User: What is the target, and where does the binder sit?

Reply: It is the RRM domain of human nuclear RNA export factor 3. The binder, a three-helix protein of 66 residues, lies across the target's strands and neighbouring loops. All structures and binding effects here are computed rather than measured.

User: The target sequence is: WFKITVPFGIKYNEKWLLNLIQNECSVPFVPVEFHYENMHASFFVENASIAYALKNVSGKIWDEDNEKISIFVNPAGIPH

The starting binder is: SEEERDLRELRRMRRDFRRWIRHIIRTNPGVSPAEIRRLRRQFVRFITKAKKNRRALRRALRKMNQ

Modelled complex:
Amino acid sequence: WFKITVPFGIKYNEKWLLNLIQNECSVPFVPVEFHYENMHASFFVENASIAYALKNVSGKIWDEDNEKISIFVNPAGIPH
Amino acid sequence: SEEERDLRELRRMRRDFRRWIRHIIRTNPGVSPAEIRRLRRQFVRFITKAKKNRRALRRALRKMNQ
């Protein structure tokens, strides 16, 4: 599994953020266990190809204040 | 008091952010210094807003526990 982290994701609504990411991601993905972690938003994906595609979204999406949104991807164990 | 609780939470957020940045640098060696500086600026803006507006701080803290 891979953990996807969006810095300062607490600023964003879950549906809004996931739709924004999906619109830029070249492949469909299923976010698993979306949650806020401190100031950040996190979710999991099972597939490495999807994780790689999500990493390529980093810096290509902007919030409503024109701030670039970063995406970090780390290998993880099974969620939960 | 509420003020003391709020100050403890702000200090905790700073500590957690520093720990998180070190983790990101360690686990993402390709991350640019410019991206790290941008993340630090975002944190400074977040903390500055929270210090000026306790309702915004409380709202963020409640959301963190969802």

Is the binder predicted to be weaker or stronger with Q42Y, R45K and M64H?

Reply: Much weaker, so the start remains the reference, the best design so far. Tyr42 adds a hydrogen bond to target Lys11, and Lys45 keeps the salt bridge to target Glu67. But His64 gives up methionine's packing against target Ile10, Asn38 and Met39, which may loosen the third helix.

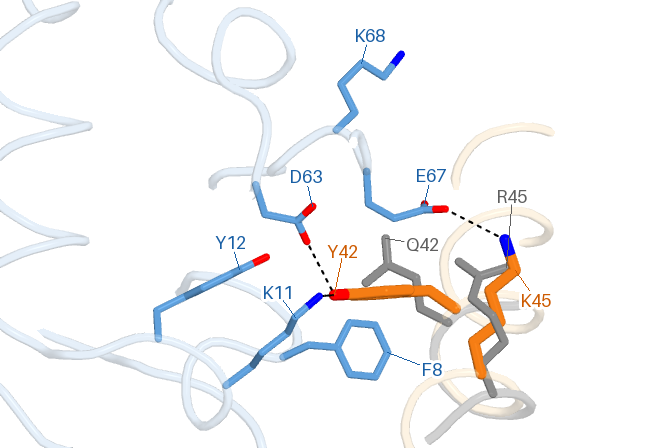
Q42Y and R45K near target Phe8, Lys11 and Glu67, with old side chains gray, new ones orange and target residues blue. Throughout, dashed lines are the polar contacts of just the one model drawn; the discussion ignores those that don't recur across predictions.

User: Are F17V and T27V likely to make the binder stickier?

Reply: No, likely far less sticky. Val17 still reaches target Phe8 and Met39, though with a smaller side chain. Val27 lacks threonine's hydroxyl and loses the hydrogen bond to target Asn74. Either mutation could be responsible.

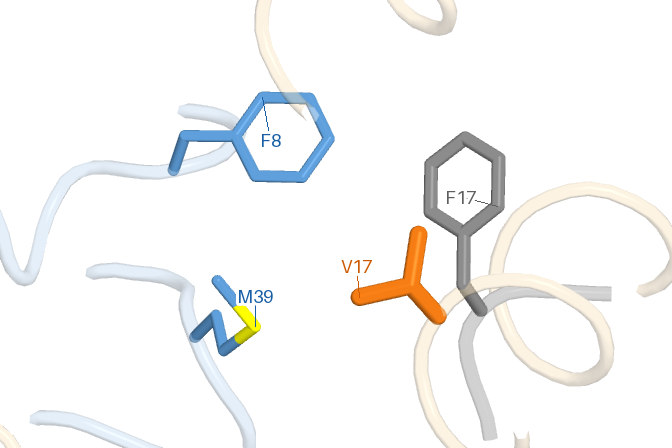
F17V beside target Phe8 and Met39.

User: How would you categorise W20T with K63I?

Reply: Strongly affinity-reducing, by prediction. Trp20 spans target Pro7, His40 and Phe72, whereas threonine reaches only His40. Ile63 preserves lysine's packing but cannot hydrogen-bond to the backbone of target Ile10 and Tyr12.

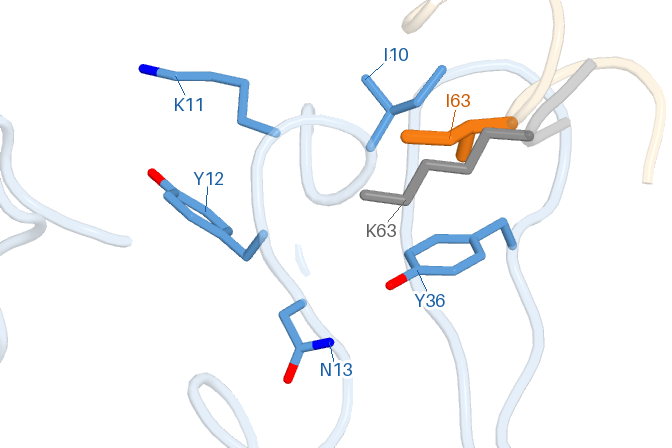
K63I near target Ile10, Tyr12 and Tyr36.

User: Weaker or stronger with N28Q, L39K and Q42Y?

Reply: Much weaker in the prediction, with no reliable placement on the target. In the reference, Leu39 rests against target Pro7 and Phe72, so putting a charge in that nonpolar patch is a plausible cause.

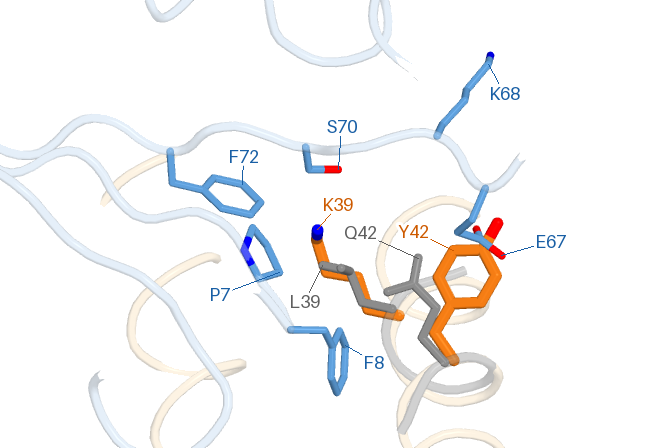
Q42Y and L39K laid onto the reference pose, near target Pro7, Phe8 and Phe72.

User: Should D16L and W20F make it stickier?

Reply: Yes, likely stickier, and this design becomes the reference. Leu16 keeps aspartate's contact with target Asn38 without the charge. Phe20 stays against target Pro7 and His40, trading Phe72 for Thr5. A less polar face may suit this surface, though neither mutation is tested alone.

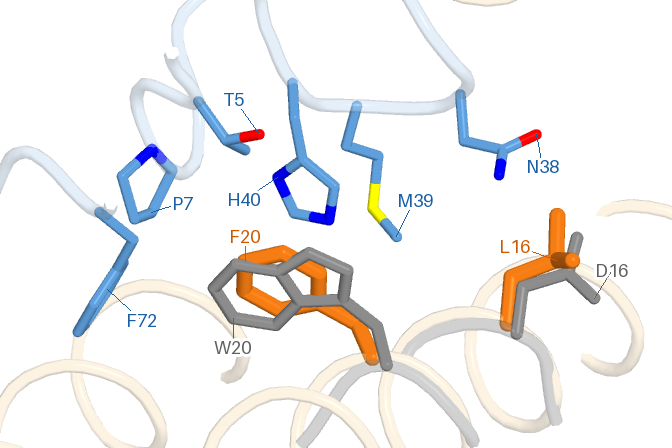
W20F and D16L near target Thr5, Pro7, Asn38 and His40.

User: Which category fits L16Q, F46D and K63Q?

Reply: Predicted to be sharply affinity-reducing, with no dependable bound structure. Asp46 puts a charge where phenylalanine meets target Met39, Gln16 restores polarity, and Gln63 may not reproduce lysine's bonds to the target backbone.

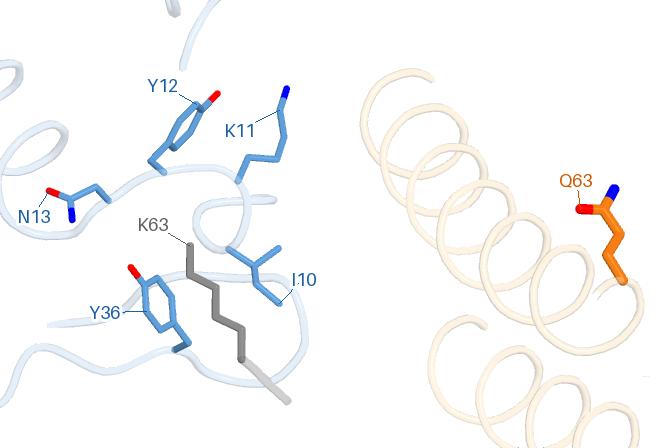
K63Q laid onto the reference pose, near target Ile10, Tyr12 and Tyr36.

User: Do F20H, N28S and R38H weaken or strengthen binding?

Reply: They are expected to weaken it greatly. The pose is too uncertain to show new contacts. His20 is more polar than the ring it replaces, and His38 probably cannot maintain arginine's salt bridge to target Glu67.

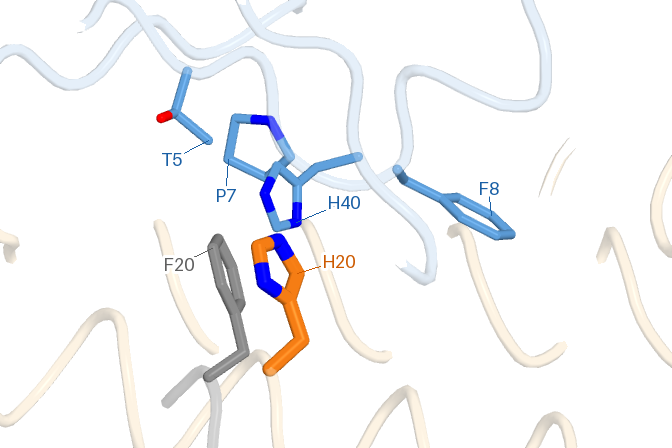
F20H near target Thr5, Pro7 and His40.

User: Is a design with F17H, H23W and R38L likely to be stickier?

Reply: Yes, likely stickier, and all three pass into the reference. Trp23 lies against target Asn74, which histidine only grazes. That may offset the losses: His17 eases off target Phe8, and Leu38 gives up arginine's bonds to target Glu67, Lys68 and Ser70. Binder Gln42 also gains a bond to the backbone of target Lys68.

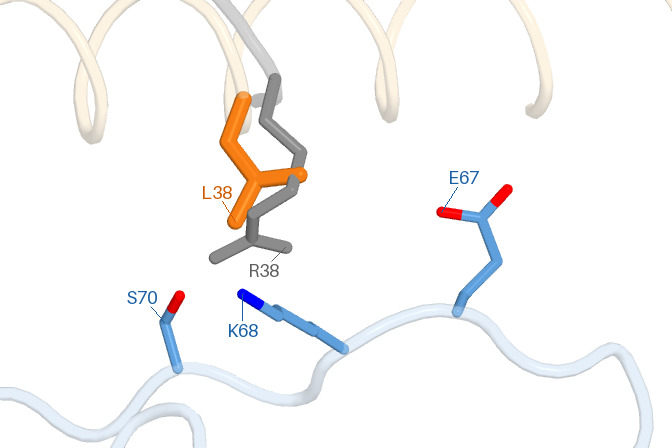
R38L beside target Glu67, Lys68 and Ser70.

User: Categorise W23F with A60I.

Reply: About affinity-neutral as modelled, so the reference stands. Phe23 meets target Asn74 as tryptophan does, suggesting that a smaller ring suffices. Ile60, like alanine, hardly reaches target Ile10.

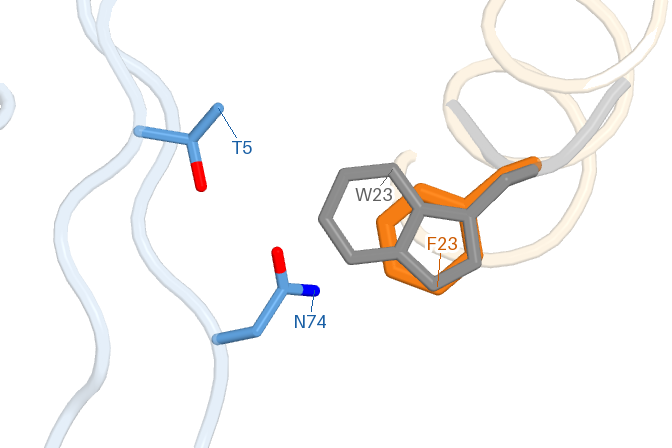
W23F near target Thr5 and Asn74.

User: Weaker or stronger with N28Q and F46L?

Reply: Predicted to be much weaker. Gln28 gains hydrogen bonds to target Lys55, Val73 and Asn74. However, Phe46 covers target Phe8, Ile10, Lys11 and Met39, and leucine retains only Lys11. The lost packing seems to outweigh the new bonds.

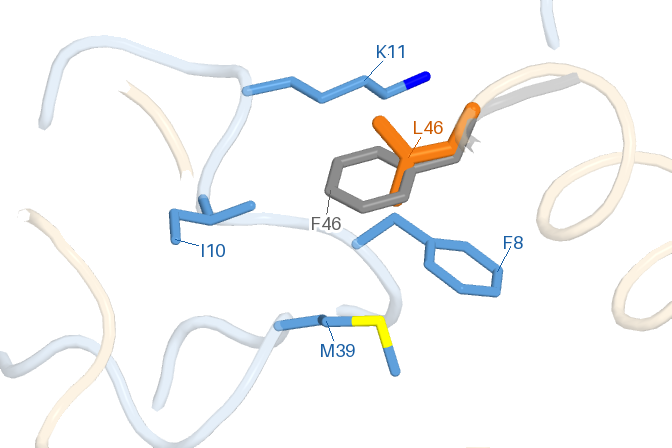
F46L among target Phe8, Ile10, Lys11 and Met39.

User: Would N28A, R41G and K63V make it stickier?

Reply: No, likely much less sticky. Ala28 remains marginal to the interface, but Gly41 loses a salt bridge to target Glu67 and may destabilise its helix. Val63 loses lysine's hold on target Ile10, Tyr12 and Tyr36.

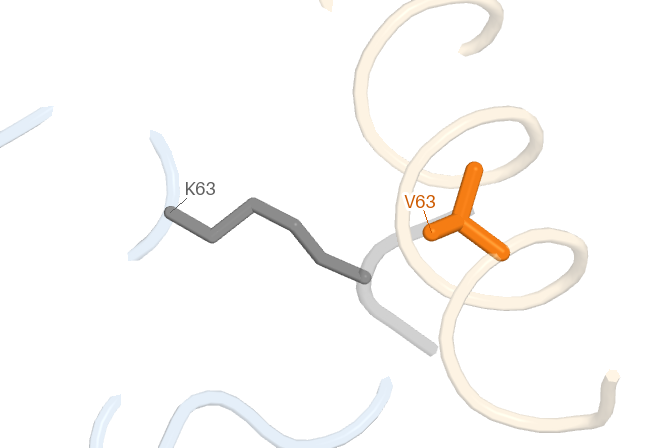
K63V with the old binder laid onto the new pose, and no target residue close enough to draw.

User: Where do V44A and F46L fall?

Reply: Their computed effect is strongly affinity-reducing. Binder position 44 has no lasting target contact either way, while Leu46 again misses target Phe8 and Ile10. The repeat points to a need for the aromatic ring, although V44A could affect the fold.

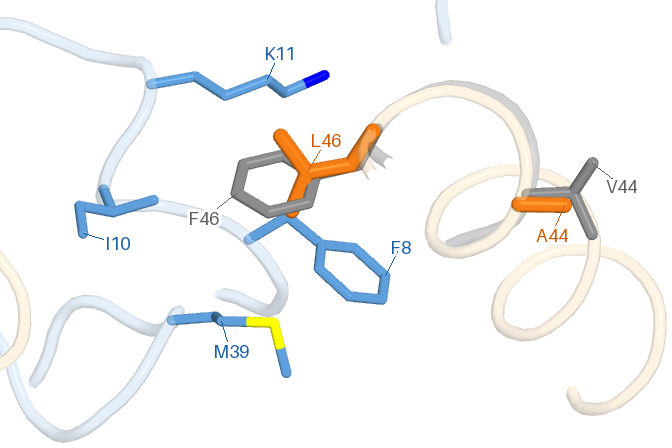
F46L and V44A with target Phe8, Ile10, Lys11 and Met39.

User: Is it weaker or stronger with V31E, L39P and F46I?

Reply: Far weaker by prediction, and no convincing pose emerges. Proline probably disrupts the second helix where Leu39 meets target Pro7 and Phe72, and Ile46 removes the ring again.

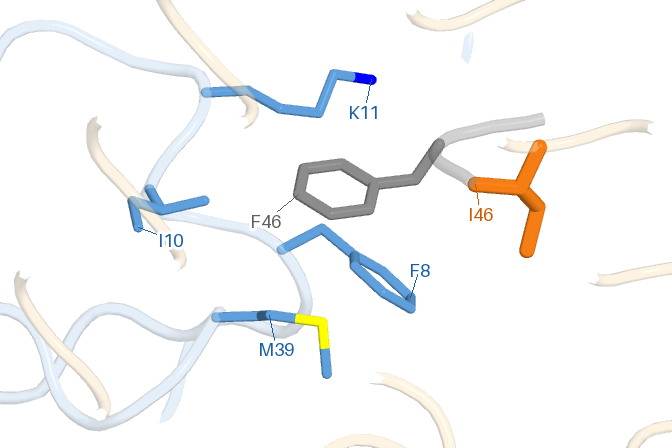
F46I laid onto the reference pose, near target Phe8, Ile10 and Met39.

User: Are L10F, R14E and A60V likely to add stickiness?

Reply: Yes, this design is likely stickier and becomes the reference. Val60 settles against target Ile10, which alanine only brushes. Since the earlier Ile60 makes little contact, shape may matter more than size. Binder positions 10 and 14 stay off the target, so contacts cannot explain any part they play.

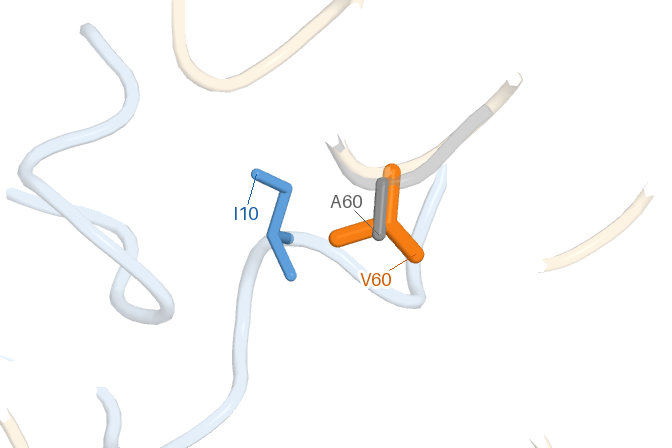
A60V beside target Ile10.

User: How would you class L16D, F20W and T48R?

Reply: As heavily affinity-reducing in the prediction. Asp16 still meets target Asn38, Trp20 trades target Thr5 for Phe72, and position 48 remains out of contact. These small shifts hardly explain the size of the drop, but it agrees with the earlier gain from Leu16 and Phe20 together.

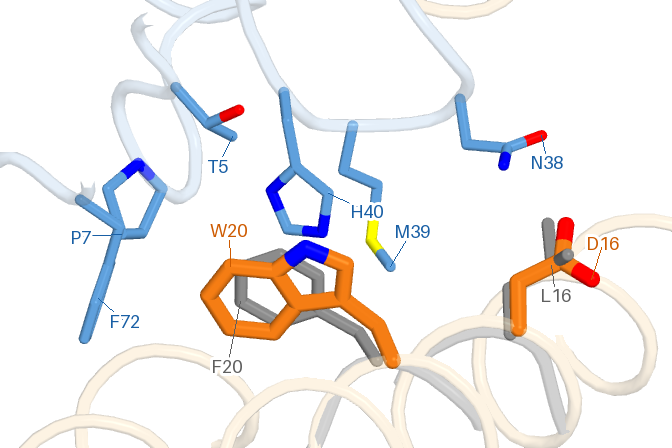
F20W and L16D near target Thr5, Asn38, His40 and Phe72.

User: Weaker or stronger with F20S, Q42S and R45Y?

Reply: Much weaker, as computed. Ser20 hydrogen-bonds to target His40, Ser42 to target Lys11 and Glu67, and Tyr45 to target Asp65. These bonds apparently cannot replace the lost packing against target Thr5, Pro7 and Phe8 and the salt bridge to Glu67.

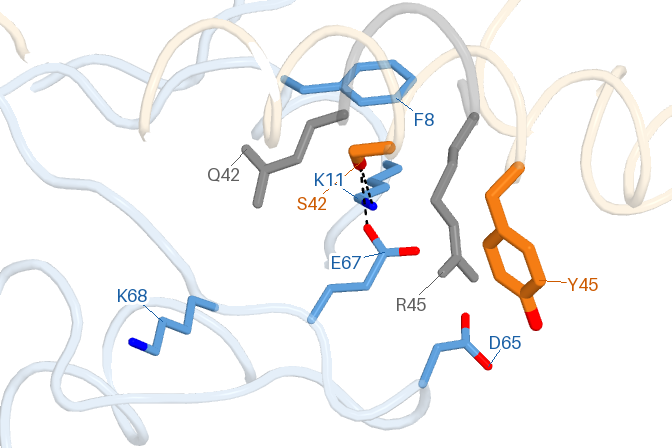
Q42S and R45Y near target Phe8, Lys11, Asp65 and Glu67.

User: Might F20Q and R45L make it stickier?

Reply: No, likely far less sticky. Gln20 keeps target Pro7 and hydrogen-bonds to His40, but loses Thr5. Uncharged Leu45 cannot form arginine's salt bridge with target Glu67. Both positions change together again, so their effects cannot be separated.

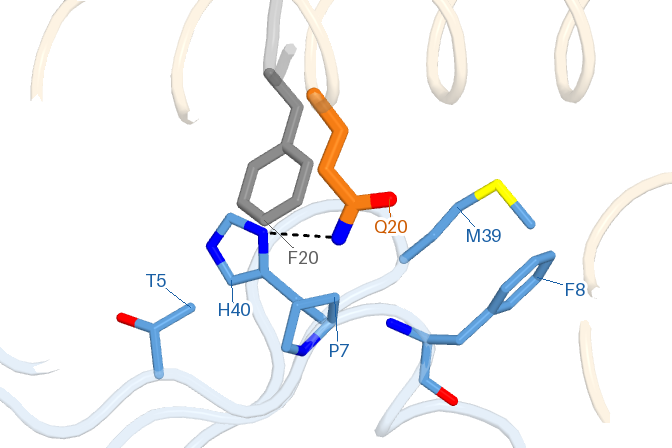
F20Q near target Thr5, Pro7 and His40.

User: Categorise T27S with R41Y.

Reply: Expected to be roughly affinity-neutral, leaving the reference unchanged. Ser27 keeps a hydrogen bond to target Asn74, now through its own backbone. Neither Arg41 nor Tyr41 engages the target consistently here.

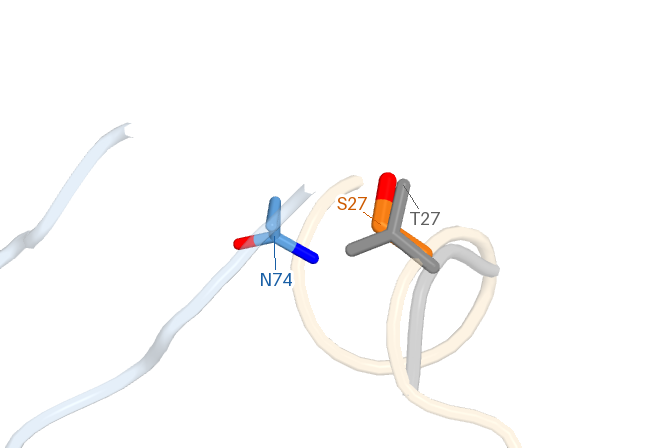
T27S beside target Asn74.

User: Which design is best overall?

Reply: The one carrying L10F, R14E, D16L, F17H, W20F, H23W, R38L and A60V. It is predicted to bind far better than the start, with a confidently modelled interface.

Its sequence is: SEEERDLREFRRMERLHRRFIRWIIRTNPGVSPAEIRLLRRQFVRFITKAKKNRRALRRVLRKMNQ

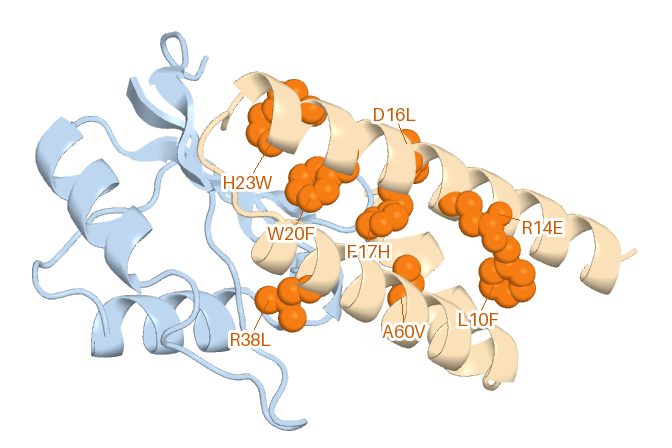
The final complex, with the target pale blue, the binder pale orange and side chains that differ from the start as orange spheres.

User: What does this target want from a binder?

Reply: The predictions favor a nonpolar centre with polar anchors around it, though individual roles are inferred from grouped mutations. In the centre, they favor Phe46 against target Phe8, Ile10, Lys11 and Met39, Phe20 against target Thr5, Pro7 and His40, and Leu39 against target Pro7 and Phe72. Binder Leu16, Ile24, Phe43, Val60, Met64 and an aromatic ring at position 23 extend that packing.

Around it, they favor Lys63 bonding to the backbone of target Ile10 and Tyr12, Arg45 pairing with target Glu67, and threonine or serine at position 27 beside target Asn74. They disfavor designs with polar residues at binder position 20, no ring at 46, lysine or proline at 39, or replacements for Arg45 or Lys63. Extra hydrogen bonds are not predicted to make up for lost aromatic packing.